# Changing a nanobody against a Solitalea RES superfamily protein

Target, a RES superfamily protein from Solitalea: MNIYRISRNPVINNASVEGRWNLGGSYVKYASESRALACMENLVHMGGILPSADYYLLTIELPANYSCLVLKEDQLPKNWRTNLYYTRRLGDDWYEANESLILQVPSCVMSDEYNFLIHAKHEQFQQVRFKTTPFAFDFRVF

Starting nanobody, numbered sequentially: QVQLVETGGGLVQPGGSLRLSCTASGFTFNIVLKTWYRQAPGKQRELVAVIFSANGGANYTDSVRGRFTISRDNTKNMVYLQMNSLKPEDTAVYYCNVNDNFSWGQGTQVTVSS

Folding the sequences together gives this model.
Amino acid sequence: MNIYRISRNPVINNASVEGRWNLGGSYVKYASESRALACMENLVHMGGILPSADYYLLTIELPANYSCLVLKEDQLPKNWRTNLYYTRRLGDDWYEANESLILQVPSCVMSDEYNFLIHAKHEQFQQVRFKTTPFAFDFRVF
Amino acid sequence: QVQLVETGGGLVQPGGSLRLSCTASGFTFNIVLKTWYRQAPGKQRELVAVIFSANGGANYTDSVRGRFTISRDNTKNMVYLQMNSLKPEDTAVYYCNVNDNFSWGQGTQVTVSS
């Protein structure tokens, strides 16, 4: 199964800054179920401004038997999109437990679509493969 | 194999209270979330309440918010549902789960009748 990350830094095994679902210093990276969603997840943070930096598409191949915890939107408080304390605590519970390679979470950007947190300290991380290709945003979306 | 045993159901009058208990066993993973679901005859199983292991954060479906309280005992792998101010629409079989695994228990029947 393939998941996708668009970023300026194509490294997936280092510590991360704080995100919606993780504390700072955690070894997690975010990917999306599709290239289109990965694109949208970047666009919402760009303020309508075309970036001057180079971007890369990471095509991430998960092992066939990957372990996953799935969070469903109806399990979350109605305000989960703005309650970052809640989502960070939940993600940190998953990270510290270290029982699955993947935490699958609802996208804040696109209803009924999912993002994936990849646990770089999980034993199955050694089976994760990825390829990096240059990525260019279409100028017309800015 | 995960085994889930629900207890504490019964027949109560409207406005009454019940406390459900769930024991989970037969697994080797840490529990991140614990849930209660219910299924009325002819209806789909629906989420009632969820509690997260570390912070004890809880969330409830709108129809039970303020009346039901989920709690847990992490040391015994138990989850509880305190149900107050029961209404006839709360009549269902109640099921617990841990990490939304594919195994389900027999459930416990709750009947609220006037």

All structures and effects on binding described here are computed, not measured.

## N30D

Problem: Asn30 in the binder's CDR1 rests against target Glu99 and hydrogen-bonds to it through the backbone. What does aspartate do here?

Solution: Predicted binding is weaker, and the complex cannot be modelled reliably. The new negative charge may repel Glu99.

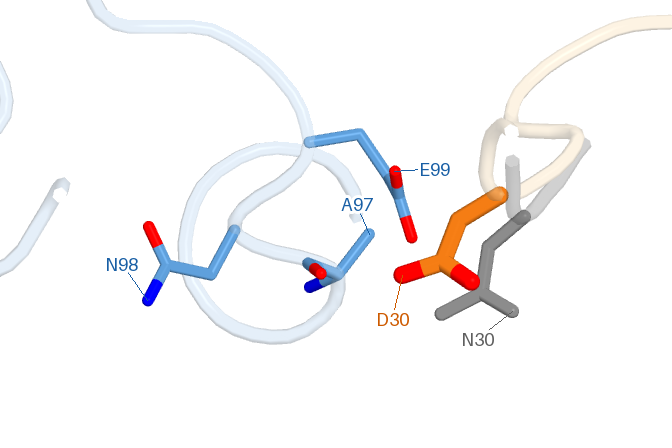
N30D near target Ala97, Asn98 and Glu99, with the old side chain gray, the new one orange and target residues blue. Here and below, any dashes link polar atoms that lie close in one sampled model; a bond that most other predictions lack is treated as absent in the text.

## T28V, T35F, D100Y

Problem: Binder Thr28 and Thr35 graze target Glu99 and Gln75, respectively, while Asp100 in CDR3 hydrogen-bonds to Gln75. How do more hydrophobic replacements fare?

Solution: They bring a predicted loss. The binder's placement is uncertain, so contacts cannot identify the cause.

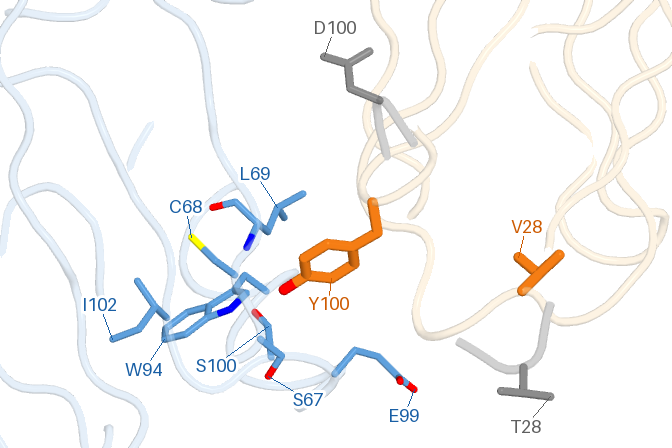
D100Y and T28V, with target Leu69, Trp94 and Glu99.

## N30Q, V32I, L33Q

Problem: Binder Asn30 meets target Glu99, Val32 lies against target Leu69 and Trp94, and Leu33 brushes target Leu71. What follows from changing all three?

Solution: Predicted binding is reduced. No dependable structure emerges, and no single change can be blamed.

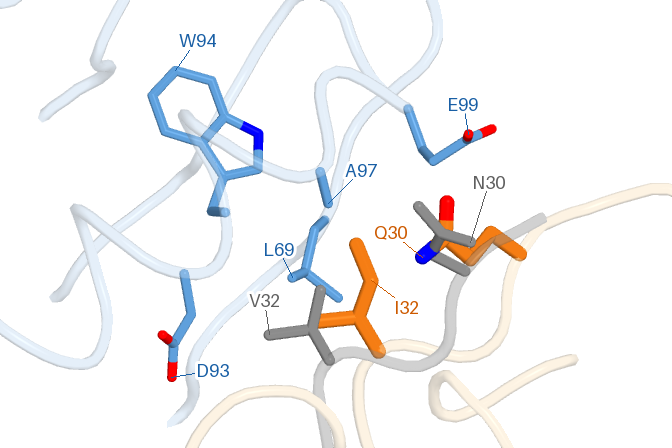
V32I and N30Q, with target Leu69, Trp94 and Glu99.

## D100Q

Problem: Binder Asp100 hydrogen-bonds to target Gln75. How does a longer, neutral glutamine compare?

Solution: It is predicted to be deleterious, leaving the binding geometry unresolved. The extra length may suit this polar site poorly.

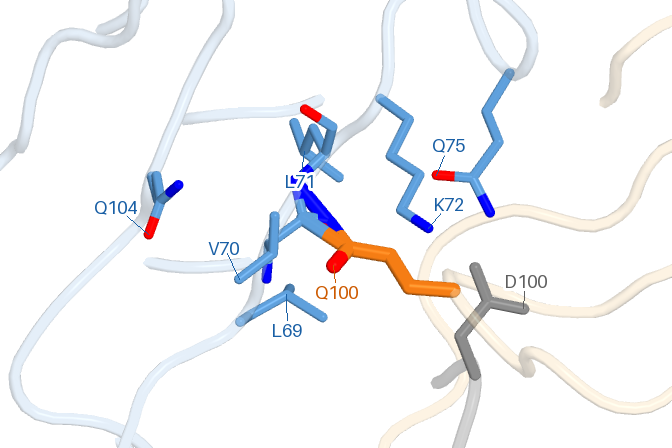
D100Q near target Val70, Lys72 and Gln75.

## N30H, L33V, D100N

Problem: Binder Asn30 and Asp100 hydrogen-bond to target Glu99 and Gln75, respectively, and Leu33 skims target Leu71. What does this combination do?

Solution: The variant is expected to be a weaker binder. Without a trustworthy model, the reason stays open.

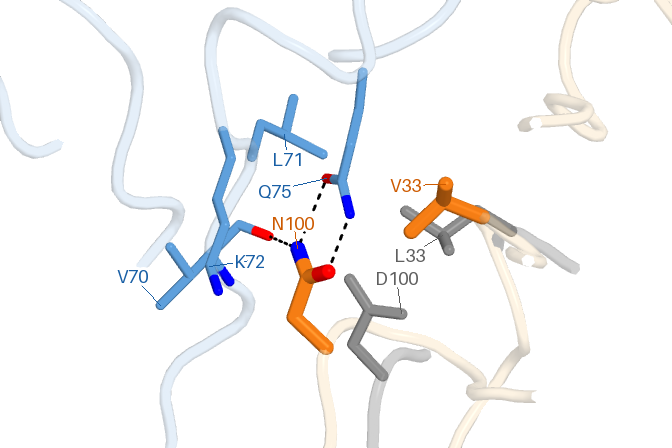
D100N and L33V, with target Leu71, Lys72 and Gln75.

## N30R, V32I, A54V

Problem: Binder Asn30 contacts target Glu99, Val32 meets target Leu69 and Trp94, and Ala54 in CDR2 touches target Asp93. What happens when each grows?

Solution: Predicted binding is stronger, and this variant replaces the start as the running best. Arg30 forms a salt bridge with target Asp93 and lies along Ala97 and Glu99. Ile32 keeps the same hydrophobic partners, Val54 reaches target Arg89 and Leu90, and binder Ser53 gains a hydrogen bond to Asp93. Charge pairing and fuller packing against the helix probably help, though their shares cannot be separated.

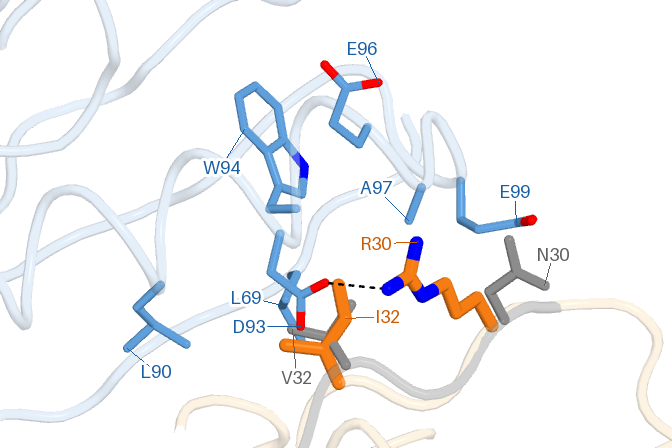
V32I and N30R, with target Leu69, Asp93, Trp94 and Glu99.

## G56K, N99S, D100N

Problem: Binder Gly56 has no steady partner, Asn99 leans on target Leu69, and Asp100 now pairs with target Lys72 as well as Gln75. How does this more positive variant fare?

Solution: The predicted loss is large, with no credible placement. Losing the Lys72 salt bridge or the Leu69 packing could contribute, as could the added lysine.

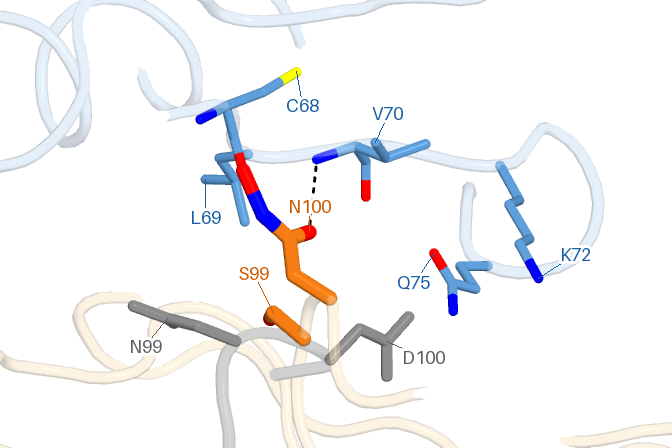
D100N and N99S, with target Leu69, Lys72 and Gln75.

## R30I, F52L, D100S

Problem: Binder Arg30 and Asp100 form salt bridges with target Asp93 and Lys72, while Phe52 in CDR2 covers target Gln75, Leu76 and Leu90. What do smaller, uncharged residues do?

Solution: Predicted binding is much weaker, and the new contacts are uncertain. Removing both charges and an aromatic ring plausibly takes away several supports at once.

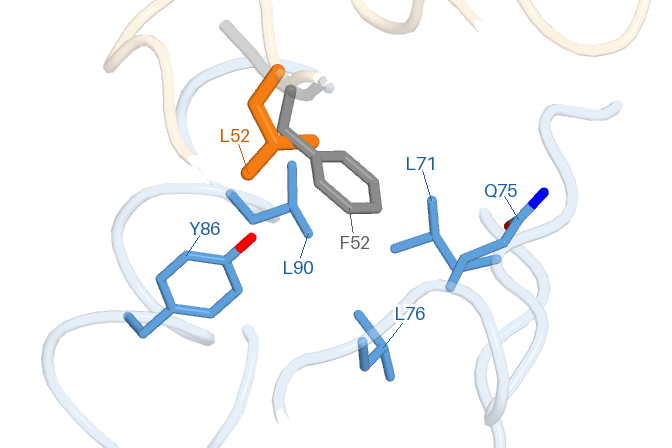
F52L near target Gln75, Leu76 and Leu90.

## S53F

Problem: Binder Ser53 hydrogen-bonds to target Asp93. What is the effect of phenylalanine?

Solution: The result is a predicted loss. The ring rests on Asp93 but cannot donate a hydrogen bond, probably making it a poorer partner for a carboxylate.

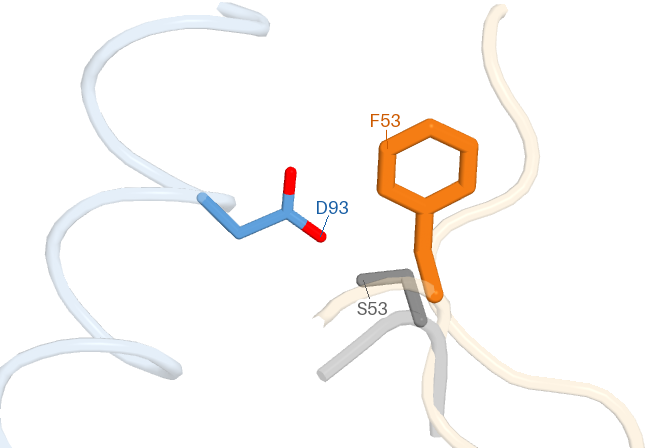
S53F beside target Asp93.

## F52M

Problem: Binder Phe52 sits against target Gln75, Leu76 and Leu90. How does methionine compare?

Solution: Predicted binding is sharply reduced, with no reliable arrangement of the complex. This lone change suggests that a flexible hydrophobic chain cannot replace the ring's broad, rigid face.

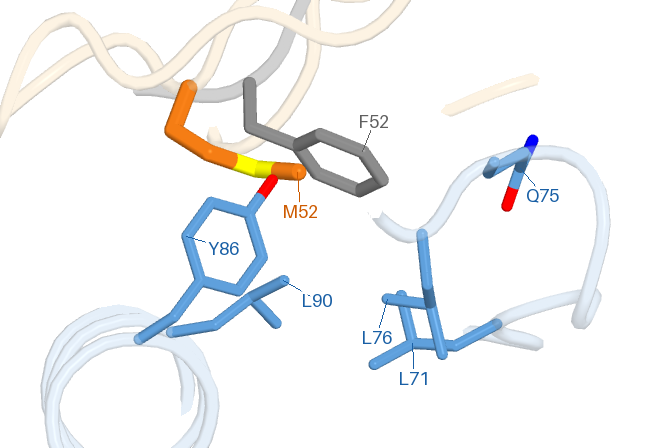
F52M near target Gln75, Leu76 and Leu90.

## V54Y

Problem: Binder Val54 nestles against target Arg89 and Leu90. What does tyrosine bring?

Solution: It is predicted to be deleterious. Tyr54 touches target Tyr86, Arg89 and Asp93 but leaves Leu90, and binder Ser53 loses its bond to Asp93. The bulky ring may shift the loop.

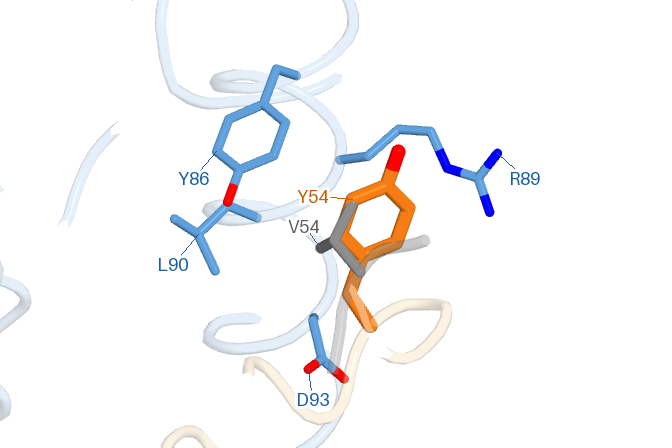
V54Y among target Tyr86, Arg89, Leu90 and Asp93.

## R30Y, F52L, G56S

Problem: Binder Arg30 pairs with target Asp93, Phe52 covers target Gln75, Leu76 and Leu90, and Gly56 lacks a steady contact. How do these replacements fare?

Solution: Predicted binding is weaker. Tyr30 still meets target Ala97 and Glu99 but forms no salt bridge, Leu52 retains only Leu90, and Ser56 just grazes target Arg89. Lost charge pairing and thinner packing are both plausible causes.

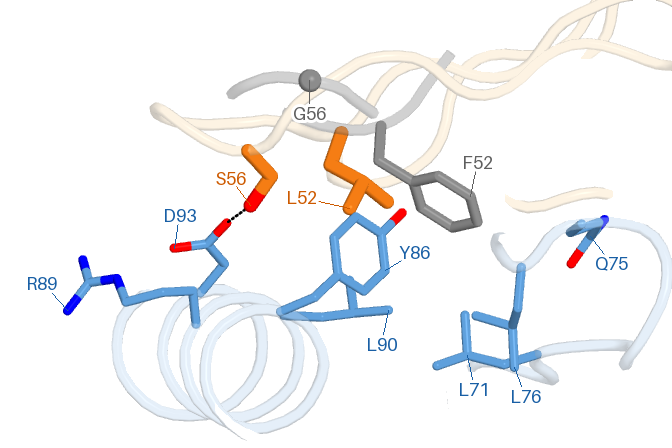
F52L and G56S, with target Gln75, Leu76, Arg89 and Leu90.

## F29G

Problem: Binder Phe29 in CDR1 lies against target Glu99. What happens without its side chain?

Solution: There is a predicted gain, and F29G joins the running best. Gly29 hardly reaches Glu99. Binder Ser53 and Asn59 lose hydrogen bonds to target Asp93 and the Gln75 backbone, and binder Asp100 loses its salt bridge to target Lys72. These contacts do not explain the gain; glycine may let the loop relax.

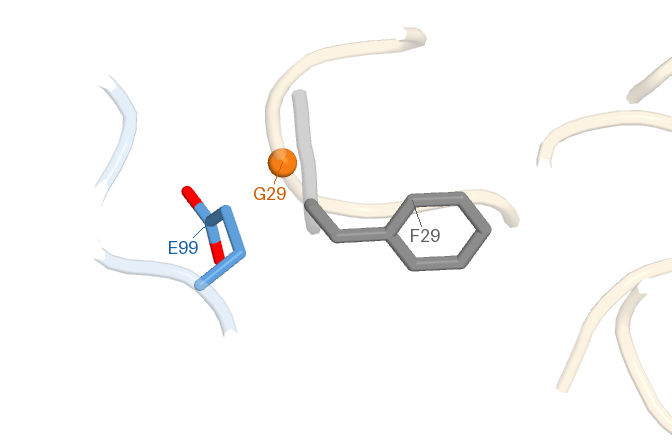
F29G beside target Glu99.

## S53R, G57S, D100N

Problem: Binder Ser53 and Gly57 lightly touch target Asp93 and Tyr86, respectively, while Asp100 hydrogen-bonds to target Gln75. What do these polar changes do?

Solution: Predicted binding is improved, and all three carry forward. Arg53 forms a salt bridge with Asp93, Ser57 hydrogen-bonds to Tyr86, and Asn100 keeps Gln75 while adding a bond to the target's Val70 backbone. These links may outweigh a lost bond between binder Asn59 and the target's Asp74 backbone. D100N also appears in losing variants, so it cannot be credited alone.

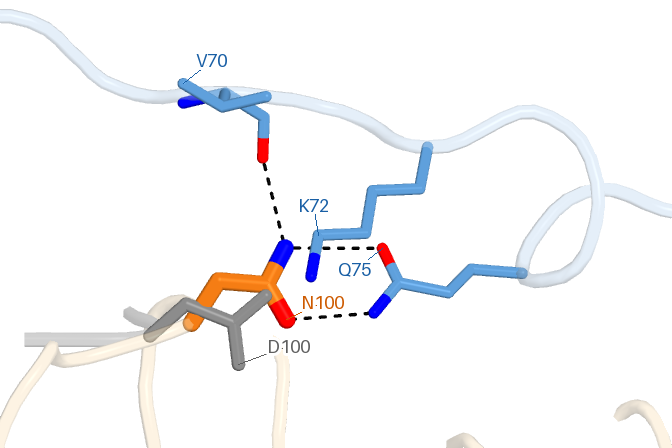
D100N near target Val70, Lys72 and Gln75.

## F52Y

Problem: Binder Phe52 now contacts target Gln75, Leu76, Tyr86 and Leu90. What does an added hydroxyl do?

Solution: This variant is expected to be a weaker binder. Tyr52 hydrogen-bonds to the Gln75 backbone but loses Leu76, and binder Arg30 loses a backbone bond to target Glu99. The new bond may not repay the cost of burying a hydroxyl.

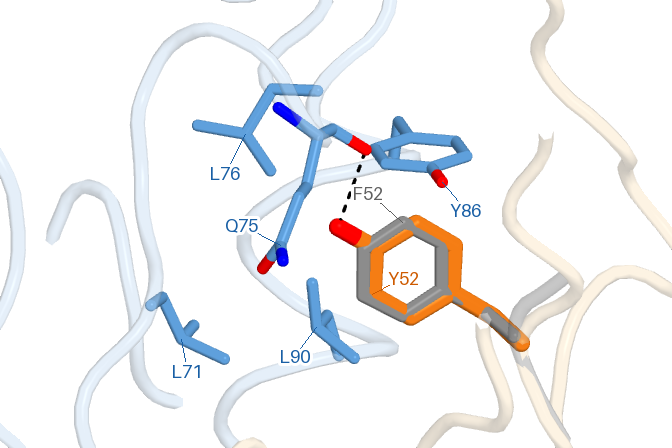
F52Y among target Gln75, Leu76, Tyr86 and Leu90.

## F52L, V54A, N100F

Problem: Binder Phe52 and Val54 both contact the patch around target Leu90, and Asn100 hydrogen-bonds to target Val70 and Gln75. What if the first two shrink and the third becomes aromatic?

Solution: A large predicted loss follows, and the modelled complex is unreliable. Reduced packing and the removal of a hydrogen-bonding amide may both matter.

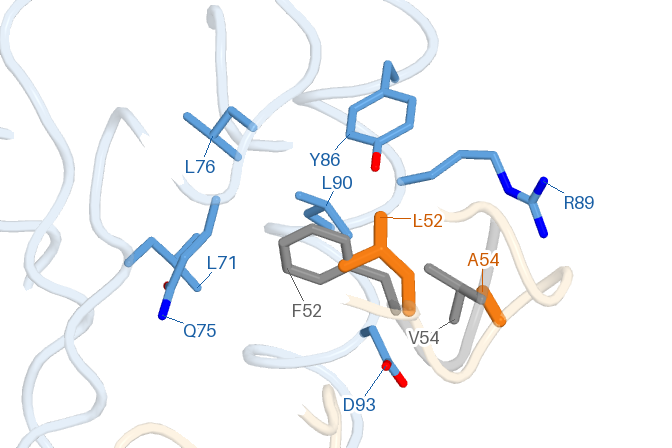
F52L and V54A, with target Gln75, Tyr86, Arg89 and Leu90.

## K34M, G56N, F102D

Problem: Binder Lys34, Gly56 and Phe102, one in each CDR, make no lasting target contact. What does changing them do?

Solution: The combination is predicted to be beneficial and becomes the running best. The new residues also lack steady contacts, while binder Phe52, Val54 and Asn55 lose packing against target Leu76, Leu90 and Tyr86, respectively. The contacts leave this gain unexplained.

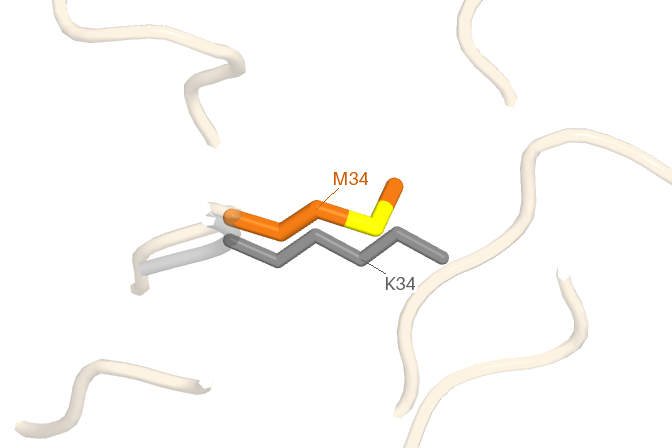
K34M, with no target residue close enough to draw.

## What this target wants

The best design overall carries F29G, N30R, V32I, K34M, S53R, A54V, G56N, G57S, D100N and F102D, and its predicted binding is far stronger than the start's.

Its sequence: QVQLVETGGGLVQPGGSLRLSCTASGFTGRIILMTWYRQAPGKQRELVAVIFRVNNSANYTDSVRGRFTISRDNTKNMVYLQMNSLKPEDTAVYYCNVNNNDSWGQGTQVTVSS

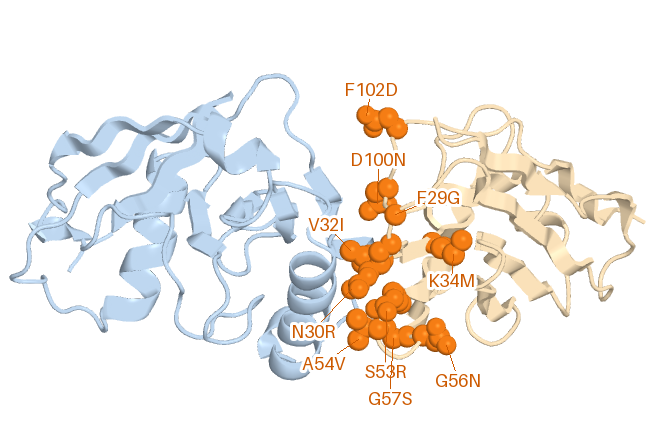
The final complex, with the target pale blue, the binder pale orange and changed side chains as orange spheres.

The predictions favor phenylalanine at binder position 52, against target Gln75 and Leu90. Moderately sized hydrophobic residues accompany it: Ile32 on target Leu69 and Trp94, and Val54 on target Arg89 and Asp93.

Around this packing, they favor arginines at binder positions 30 and 53 to pair with target Asp93, and short polar residues at 57 and 100 to hydrogen-bond with target Tyr86, Val70 and Gln75. These choices, like Ile32 and Val54, are supported as combinations. The unchanged framework also takes part, with Tyr37 and Leu47 meeting target Gln75 and Asp62 pairing with target Lys78.

In the binder, the predictions disfavor aspartate at 30, methionine or tyrosine at 52, bulky aromatics at 53 and 54, and glutamine at 100. Every combination containing Leu52 also brings a predicted loss.